Researcher: Which surface of the target, a HIRAN domain-containing protein from Bacteroidota, does this nanobody cover?

Target: MKTLALSSTENIVLPKMGIMTQLIELSRHDYIYVKNHLNENTPLIIELDKSRYWDENALAVFYKGFKLGYLNQTISKVVKKLMTKYGGVSAILKHKTTAKMPFDGIDILIKIG

Starting nanobody: AVQLQASGGGFVQPGGSLRLSCAASGFTFSSALMGWFRQAPGKEREFVSAIDGSGGDTYYADSVKGRFTISRDNSKNTVYLQMNSLRAEDTATYYCAAKRSSRSSGFMDDAYWGQGTQVTVSS

Co-folded model of the target and the binder:
Amino acid sequence: MKTLALSSTENIVLPKMGIMTQLIELSRHDYIYVKNHLNENTPLIIELDKSRYWDENALAVFYKGFKLGYLNQTISKVVKKLMTKYGGVSAILKHKTTAKMPFDGIDILIKIG
Amino acid sequence: AVQLQASGGGFVQPGGSLRLSCAASGFTFSSALMGWFRQAPGKEREFVSAIDGSGGDTYYADSVKGRFTISRDNSKNTVYLQMNSLRAEDTATYYCAAKRSSRSSGFMDDAYWGQGTQVTVSS
């Protein structure tokens, strides 16, 4: 939710600012081990992955200690700047498409705190 | 250096029980996500169970839920797998694994692995 400071009126509610995106590489990491623990609004953690020397903006997404996948490059650039500027972001699972692997999909909502 | 020493495997009849242990050293055990994996001949290594550093969250493959229990003793740097109601399909080499902390790694990427211990369930 983006907060706007108003001088005298508190009835205006701005739309909550967030970034909706689908994880990439879901089939390559720990998702299969924990997929049945992932539900709508499950909290997720976003961390910079410095081991990817070819992508200084690589952001990995975790459920607790399990790596689920990554943000795509375009989203990663934006989110990394936001994390730096605001000291962090929050992420939650918003939608899980349950199909036969590798066709499962995870949509997440990333918000500025 | 990181060391993970798995033990407690053996031969057991179907319906029997075994308890595996994994003694750990060379890292901060109390904060580490620990896991058990297994590999039968001709098959890919598969996830069995995992437990977080506090022991509060446990995870199980569907094939072992209700029969296997993971636990840990942080004072002894040891993780355990109690295996009850064993079946022939549980026959495998069982591996203890520690997820590398805080480097954006997962078990498929970059875990520390121990030597396996053989579990054979046969009538």

Modeller: It covers an aromatic patch formed by the target's helical Tyr33 and His37 and strand residue Phe66, bordered by His29, Asp30, Lys64, Gly65 and Lys67. All three binding loops, the CDRs, contribute, as does the framework. Numbering is sequential along each chain, not an antibody scheme. All structures and binding effects here are predictions, not experimental findings.

Researcher: Is arginine in place of the binder's Tyr59 an improvement or a regression?

Modeller: A large predicted regression. This CDR2 tyrosine rests against target His37 and Phe66, whereas the arginine candidate has no reliable pose. A flexible, charged side chain probably replaces that ring poorly.

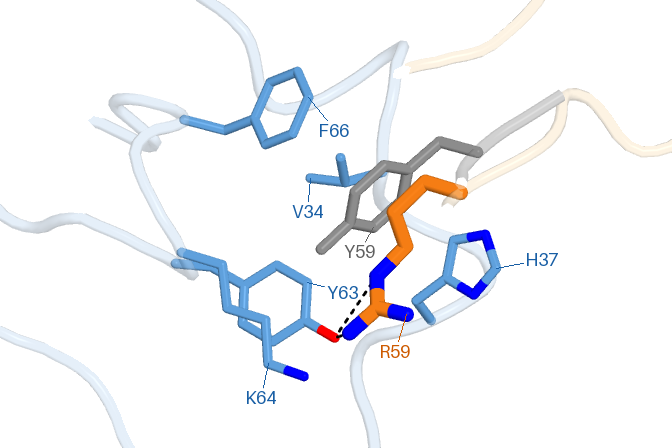
Arginine (orange) in place of Tyr59 (gray), with target residues including His37, Tyr63 and Phe66 in blue. Each close-up shows one of several predicted models, with close polar atoms joined by dashes; the text follows the consensus of the predictions, so the two can differ.

Researcher: Is serine in place of Gly106, in CDR3, worth synthesizing for tighter binding?

Modeller: Probably not; predicted binding is about unchanged. Glycine grazes target Asp30 and Lys67, and serine settles against Lys67 without evident benefit. The starting design remains the current lead.

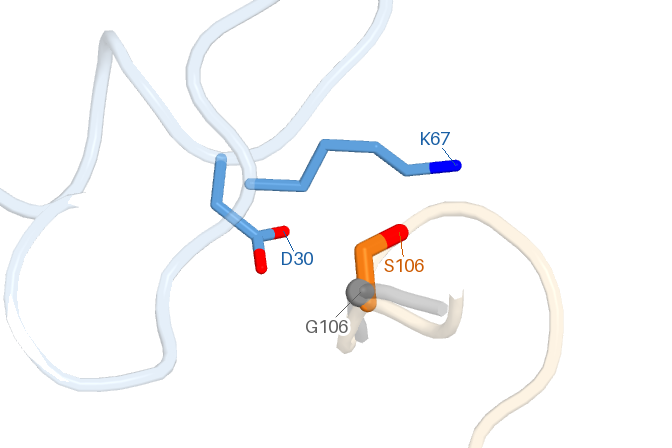
Serine in place of Gly106, with target Asp30 and Lys67.

Researcher: Can I order proline in place of Gly106 without losing binding?

Modeller: No, binding is expected to drop. Proline meets target His29 and Lys67, and CDR2 gains contacts, but the binder's Phe37, Lys99 and Phe107 lose their packing. The rigid ring may change how CDR3 sits.

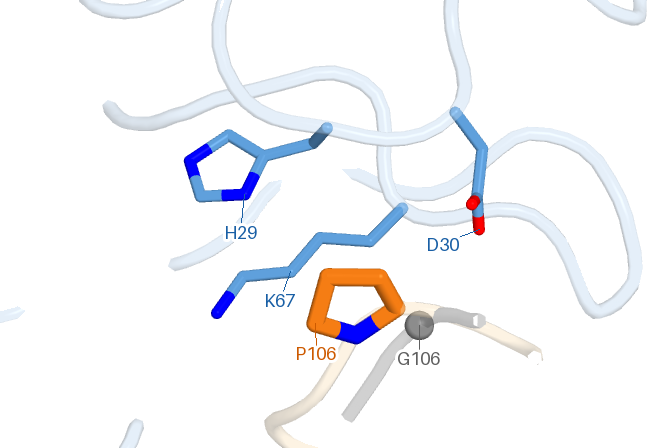
Proline in place of Gly106, with target His29, Asp30 and Lys67.

Researcher: Is serine in place of Met108, also in CDR3, tolerated?

Modeller: Yes, and predicted affinity even improves, making this the current lead. Methionine lies against target Arg28, His29 and Tyr33, with a backbone hydrogen bond to Asp30. Serine keeps that bond and the Tyr33 contact, and its hydroxyl also bonds to Asp30, which plausibly outweighs the lost packing.

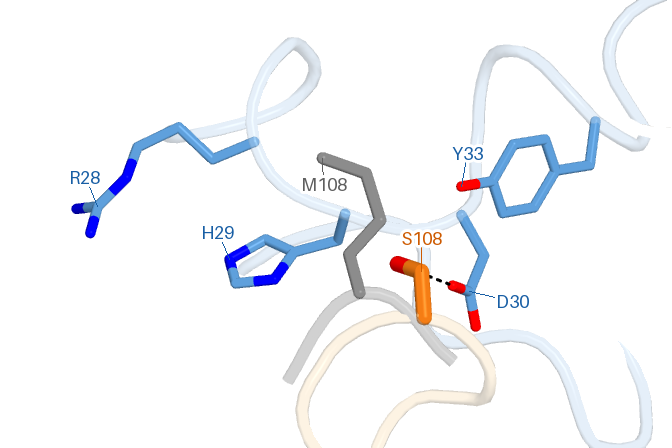
Serine in place of Met108, with target Arg28, His29, Asp30 and Tyr33.

Researcher: Does valine in place of Leu33, in CDR1, reduce binding?

Modeller: Yes, predicted binding falls sharply. Leucine covers target Gly65 and Phe66, while valine makes no lasting contact. Though also hydrophobic, it seems too short to reach them.

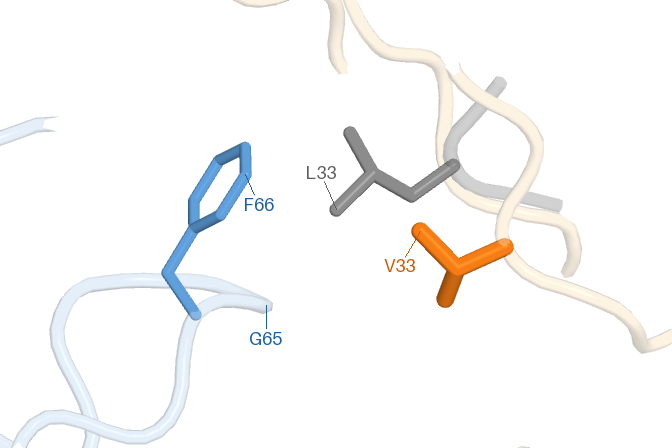
Valine in place of Leu33, with target Gly65 and Phe66.

Researcher: Could tyrosine in place of the binder's Gly106 boost binding?

Modeller: No, a large loss is predicted. Where glycine brushes target Asp30 and Lys67, tyrosine brushes only Asp30. The pose shifts, costing contacts elsewhere with target Gly65, Phe66 and Lys67, which suggests the ring doesn't fit.

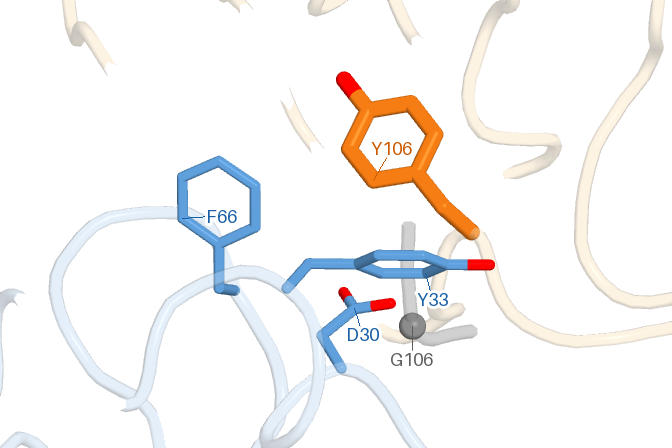
Tyrosine in place of Gly106, the old binder laid onto the new pose, with target Asp30, Tyr33 and Phe66.

Researcher: Is histidine in place of Asp109, in CDR3, a step forward or back?

Modeller: A long step back in predicted binding. Aspartate hydrogen-bonds to target His29 and forms a salt bridge with Lys67, while histidine holds no steady contact. Those bonds apparently outweigh any repulsion from the target's nearby Asp30.

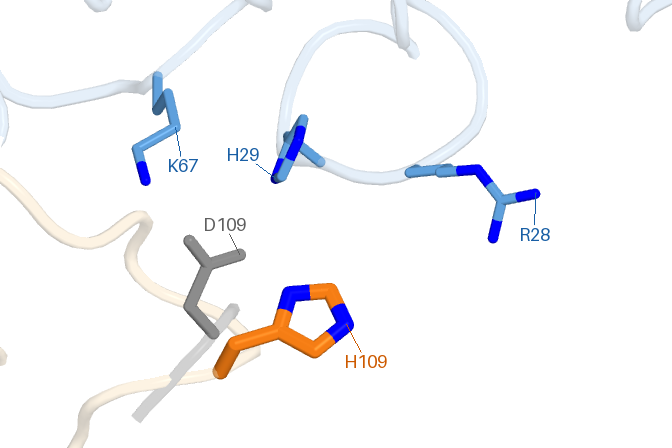
Histidine in place of Asp109, with target Arg28, His29 and Lys67.

Researcher: Is a candidate with lysine in place of Gly106 worth making?

Modeller: No, it is predicted to bind worse. Lysine extends glycine's glancing contacts to target Arg28 and His29 but grips nothing. Binder Asp52 gains a salt bridge, yet CDR3 loses contacts with target Asp30, Asp49 and Phe66, perhaps from accommodating the long chain.

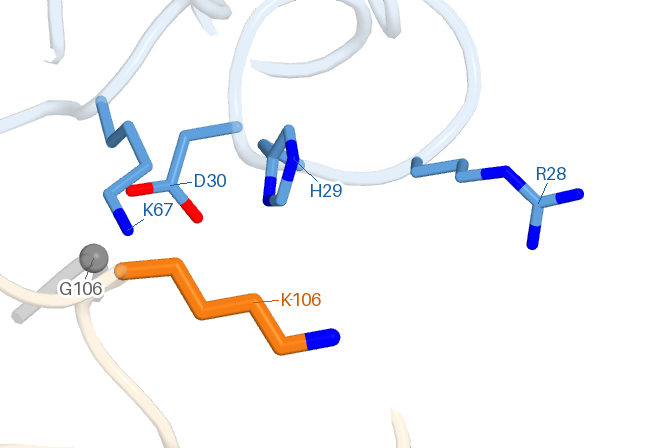
Lysine in place of Gly106, with target Arg28, His29, Asp30 and Lys67.

Researcher: Can I safely order tryptophan in place of Gly106 together with leucine in place of Asp109?

Modeller: No, expected binding drops steeply, and no dependable pose emerges. Tryptophan may crowd CDR3, and leucine cannot reproduce aspartate's bonds to target His29 and Lys67, but this candidate doesn't separate the two effects.

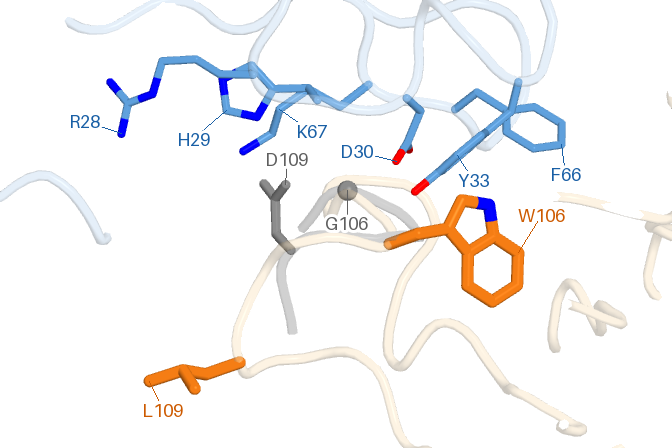
Tryptophan in place of Gly106 and leucine in place of Asp109, laid onto the earlier pose, with target His29, Asp30 and Lys67.

Researcher: Is arginine in place of the binder's new Ser108 tolerated?

Modeller: Yes, with predicted affinity about unchanged, so serine stays. Arginine gives up the hydroxyl bond to target Asp30 but bonds to the backbone of Ser27 and His29 and lies along Arg28, His29 and Tyr33. Hydrogen bonding may matter more than size here.

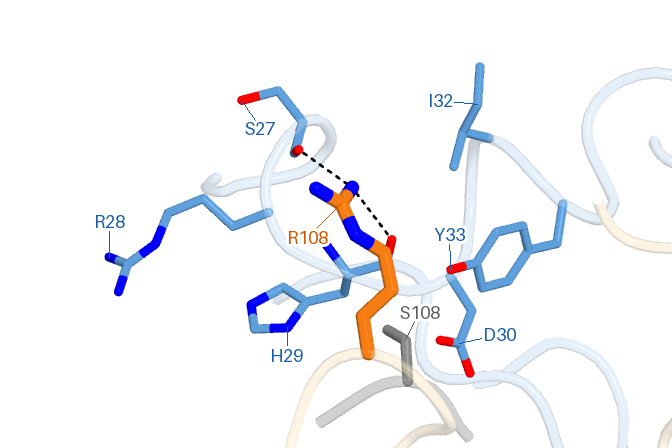
Arginine in place of Ser108, with target Ser27, Arg28, His29, Asp30 and Tyr33.

Researcher: Does threonine in place of Asp52 in CDR2, with serine in place of Arg103 in CDR3, reduce binding?

Modeller: No, predicted binding increases, and both swaps join the current lead. Threonine skims target Lys64, where aspartate has no stable contact, and serine drops arginine's faint contacts with target Glu47 and Phe62. Binder Lys99 and Ser104 now reach Phe62, though Ser108 leaves target Tyr33. The benefit may be indirect, and neither swap can be credited alone.

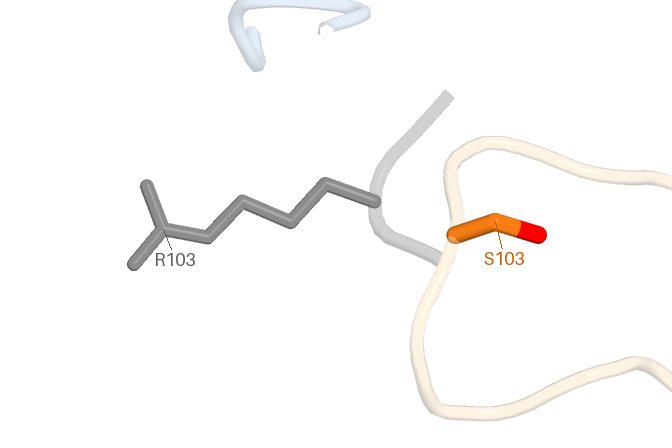
Serine in place of Arg103, the old binder laid onto the new pose, with no target residue close enough to draw.

Researcher: Could serine in place of Gly106 boost binding in this lead?

Modeller: No, here it lowers predicted binding. Serine presses on target His29 and Lys67, replacing glycine's light touch. Binder Lys99 gains polar bonds, but it and Ser104 come off target Phe62, possibly a poor trade.

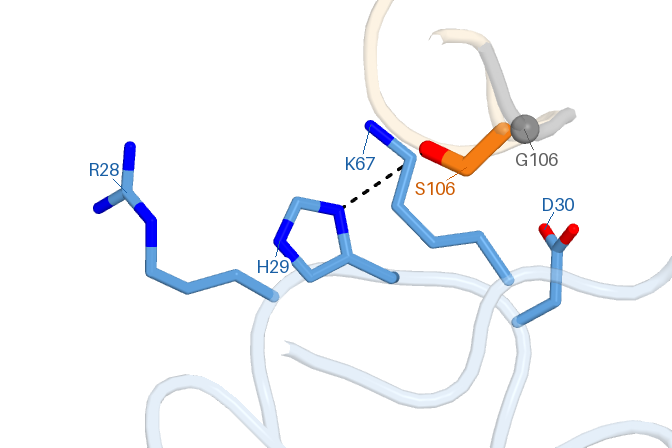
Serine in place of Gly106, with target Arg28, His29, Asp30 and Lys67.

Researcher: Is phenylalanine in place of the binder's Leu33 an improvement or a regression?

Modeller: A predicted regression. Both side chains cover target Gly65 and Phe66, but with phenylalanine, binder Tyr59 loses its packing against target Val34 and His37. The larger ring may unsettle the neighbouring interface.

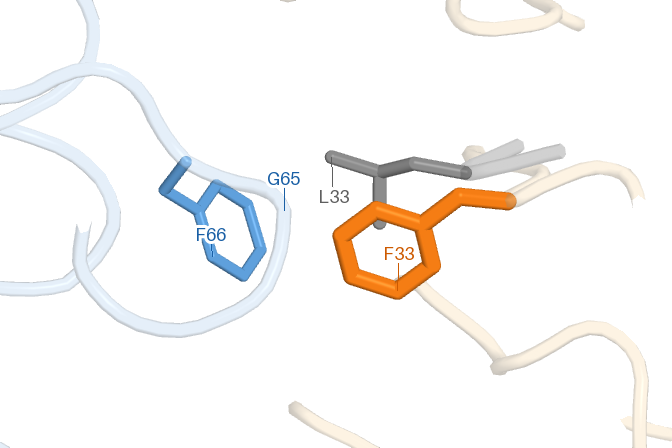
Phenylalanine in place of Leu33, with target Gly65 and Phe66.

Researcher: Is isoleucine in place of Phe107, in CDR3, worth synthesizing?

Modeller: Likely yes; predicted binding improves, and it becomes the current lead. Isoleucine keeps phenylalanine's backbone bond to target Asp30 and its contact with Phe66, and adds Tyr33. Binder Ser108 also returns to Tyr33 while leaving target His29. The branched side chain may fit better against the two aromatic rings.

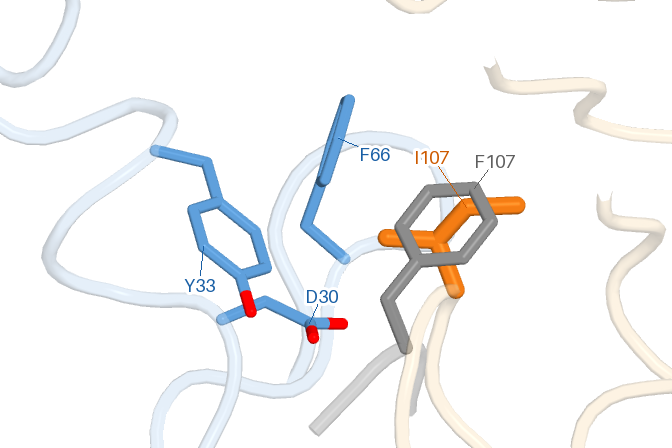
Isoleucine in place of Phe107, with target Asp30, Tyr33 and Phe66.

Researcher: Can I now order valine in place of the binder's Leu33 without losing binding?

Modeller: No, a severe drop is expected. Leucine still sits on target Gly65 and Phe66, whereas the valine candidate cannot be placed with confidence. That again suggests leucine's reach matters.

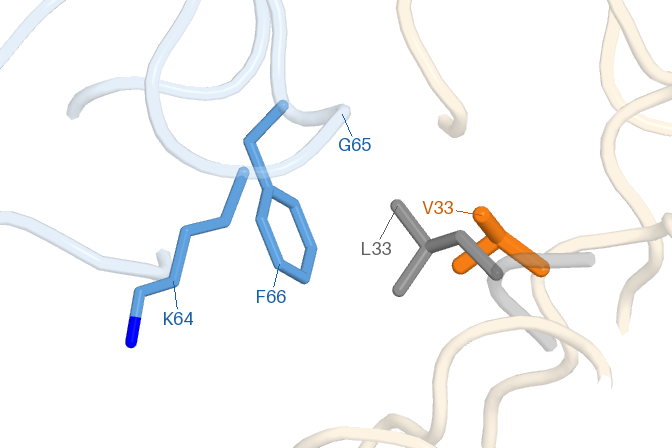
Valine in place of Leu33, with target Lys64, Gly65 and Phe66.

Researcher: Is serine in place of Gly106 tolerated beside the new Ile107?

Modeller: No, predicted affinity falls. Glycine only grazes target Asp30, Gly65 and Lys67. Serine leans on Lys67, and binder Ser108 gains a backbone bond to Asp30, so the contacts don't explain the loss.

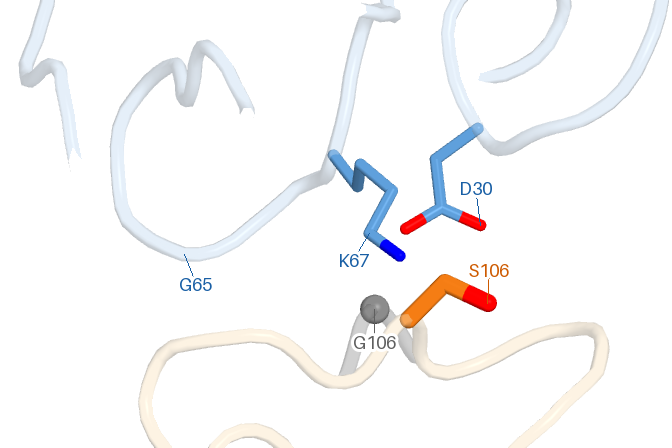
Serine in place of Gly106, with target Asp30, Gly65 and Lys67.

Researcher: Does arginine in place of Ser104, in CDR3, reduce binding?

Modeller: No, modelled binding holds, and serine stays. Arginine keeps serine's contact with target Asp49 and backbone bond to Lys67, adding Phe62 packing and a salt bridge to Glu47. Binder Lys99 loses its hold on target Gly65, perhaps cancelling the gain.

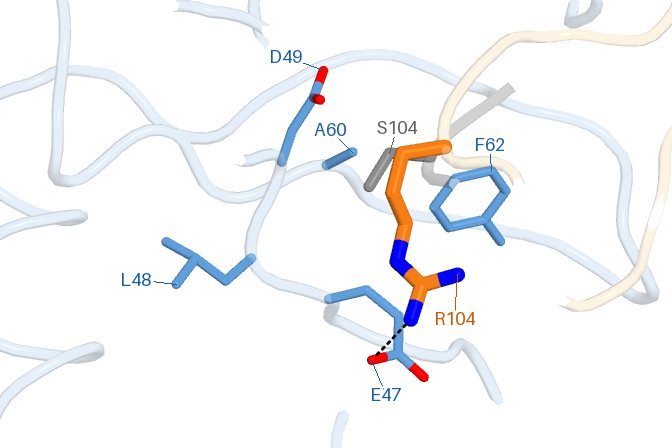
Arginine in place of Ser104, with target Glu47, Asp49 and Phe62.

Researcher: Could methionine back in place of the binder's Ser108 boost binding?

Modeller: No, it greatly reduces predicted binding. Methionine keeps the contact with target Tyr33 but bonds to Asp30 only through its backbone, and binder Tyr59 loses a hydrogen bond to target Tyr63. This fits a preference for a hydrogen-bonding side chain at 108.

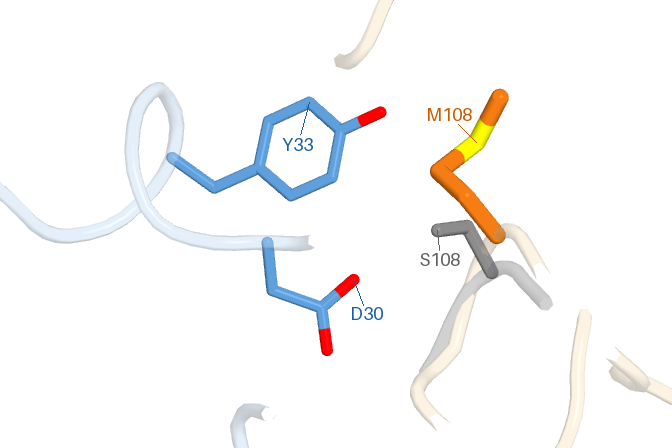
Methionine in place of Ser108, with target Asp30 and Tyr33.

Researcher: Which candidate is best overall?

Modeller: The one with threonine in place of Asp52, serine in place of Arg103, isoleucine in place of Phe107 and serine in place of Met108. It is predicted to bind far better than the start, with moderate confidence in its interface.

Final nanobody: AVQLQASGGGFVQPGGSLRLSCAASGFTFSSALMGWFRQAPGKEREFVSAITGSGGDTYYADSVKGRFTISRDNSKNTVYLQMNSLRAEDTATYYCAAKRSSSSSGISDDAYWGQGTQVTVSS

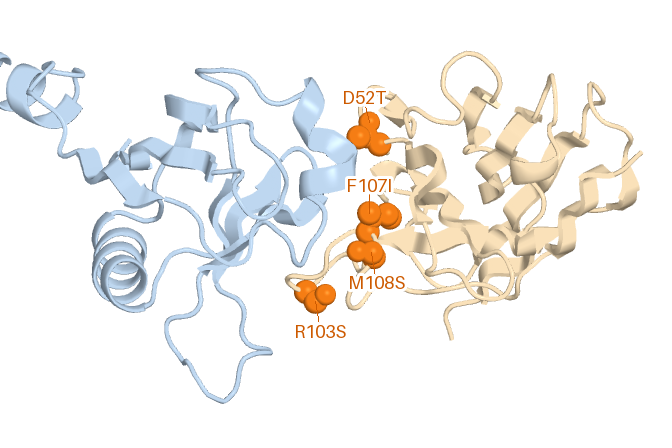
The final complex, target in pale blue and binder in pale orange, with side chains that differ from the start as orange spheres.

Researcher: What does this target want from a binder?

Modeller: The predictions favor well-sized hydrophobic groups on its aromatic patch: binder Leu33 on target Gly65 and Phe66, binder Tyr59 among target Val34, His37, Tyr63 and Phe66, and binder Ile107 against target Tyr33 and Phe66. Framework Phe37 and Phe47 also cover Tyr33, and binder Asp57 pairs with target Lys64, though no swap tests them.

At the polar edge, they favor a hydrogen-bonding side chain at binder position 108, serine or arginine, and aspartate at 109 facing target His29 and Lys67. Glycine is the safest choice at 106, where even serine is at best neutral. They disfavor bulk or proline there, valine or phenylalanine at 33, arginine at 59, methionine at 108 and losing the acid at 109. An added contact, even a salt bridge, may bring nothing if others loosen.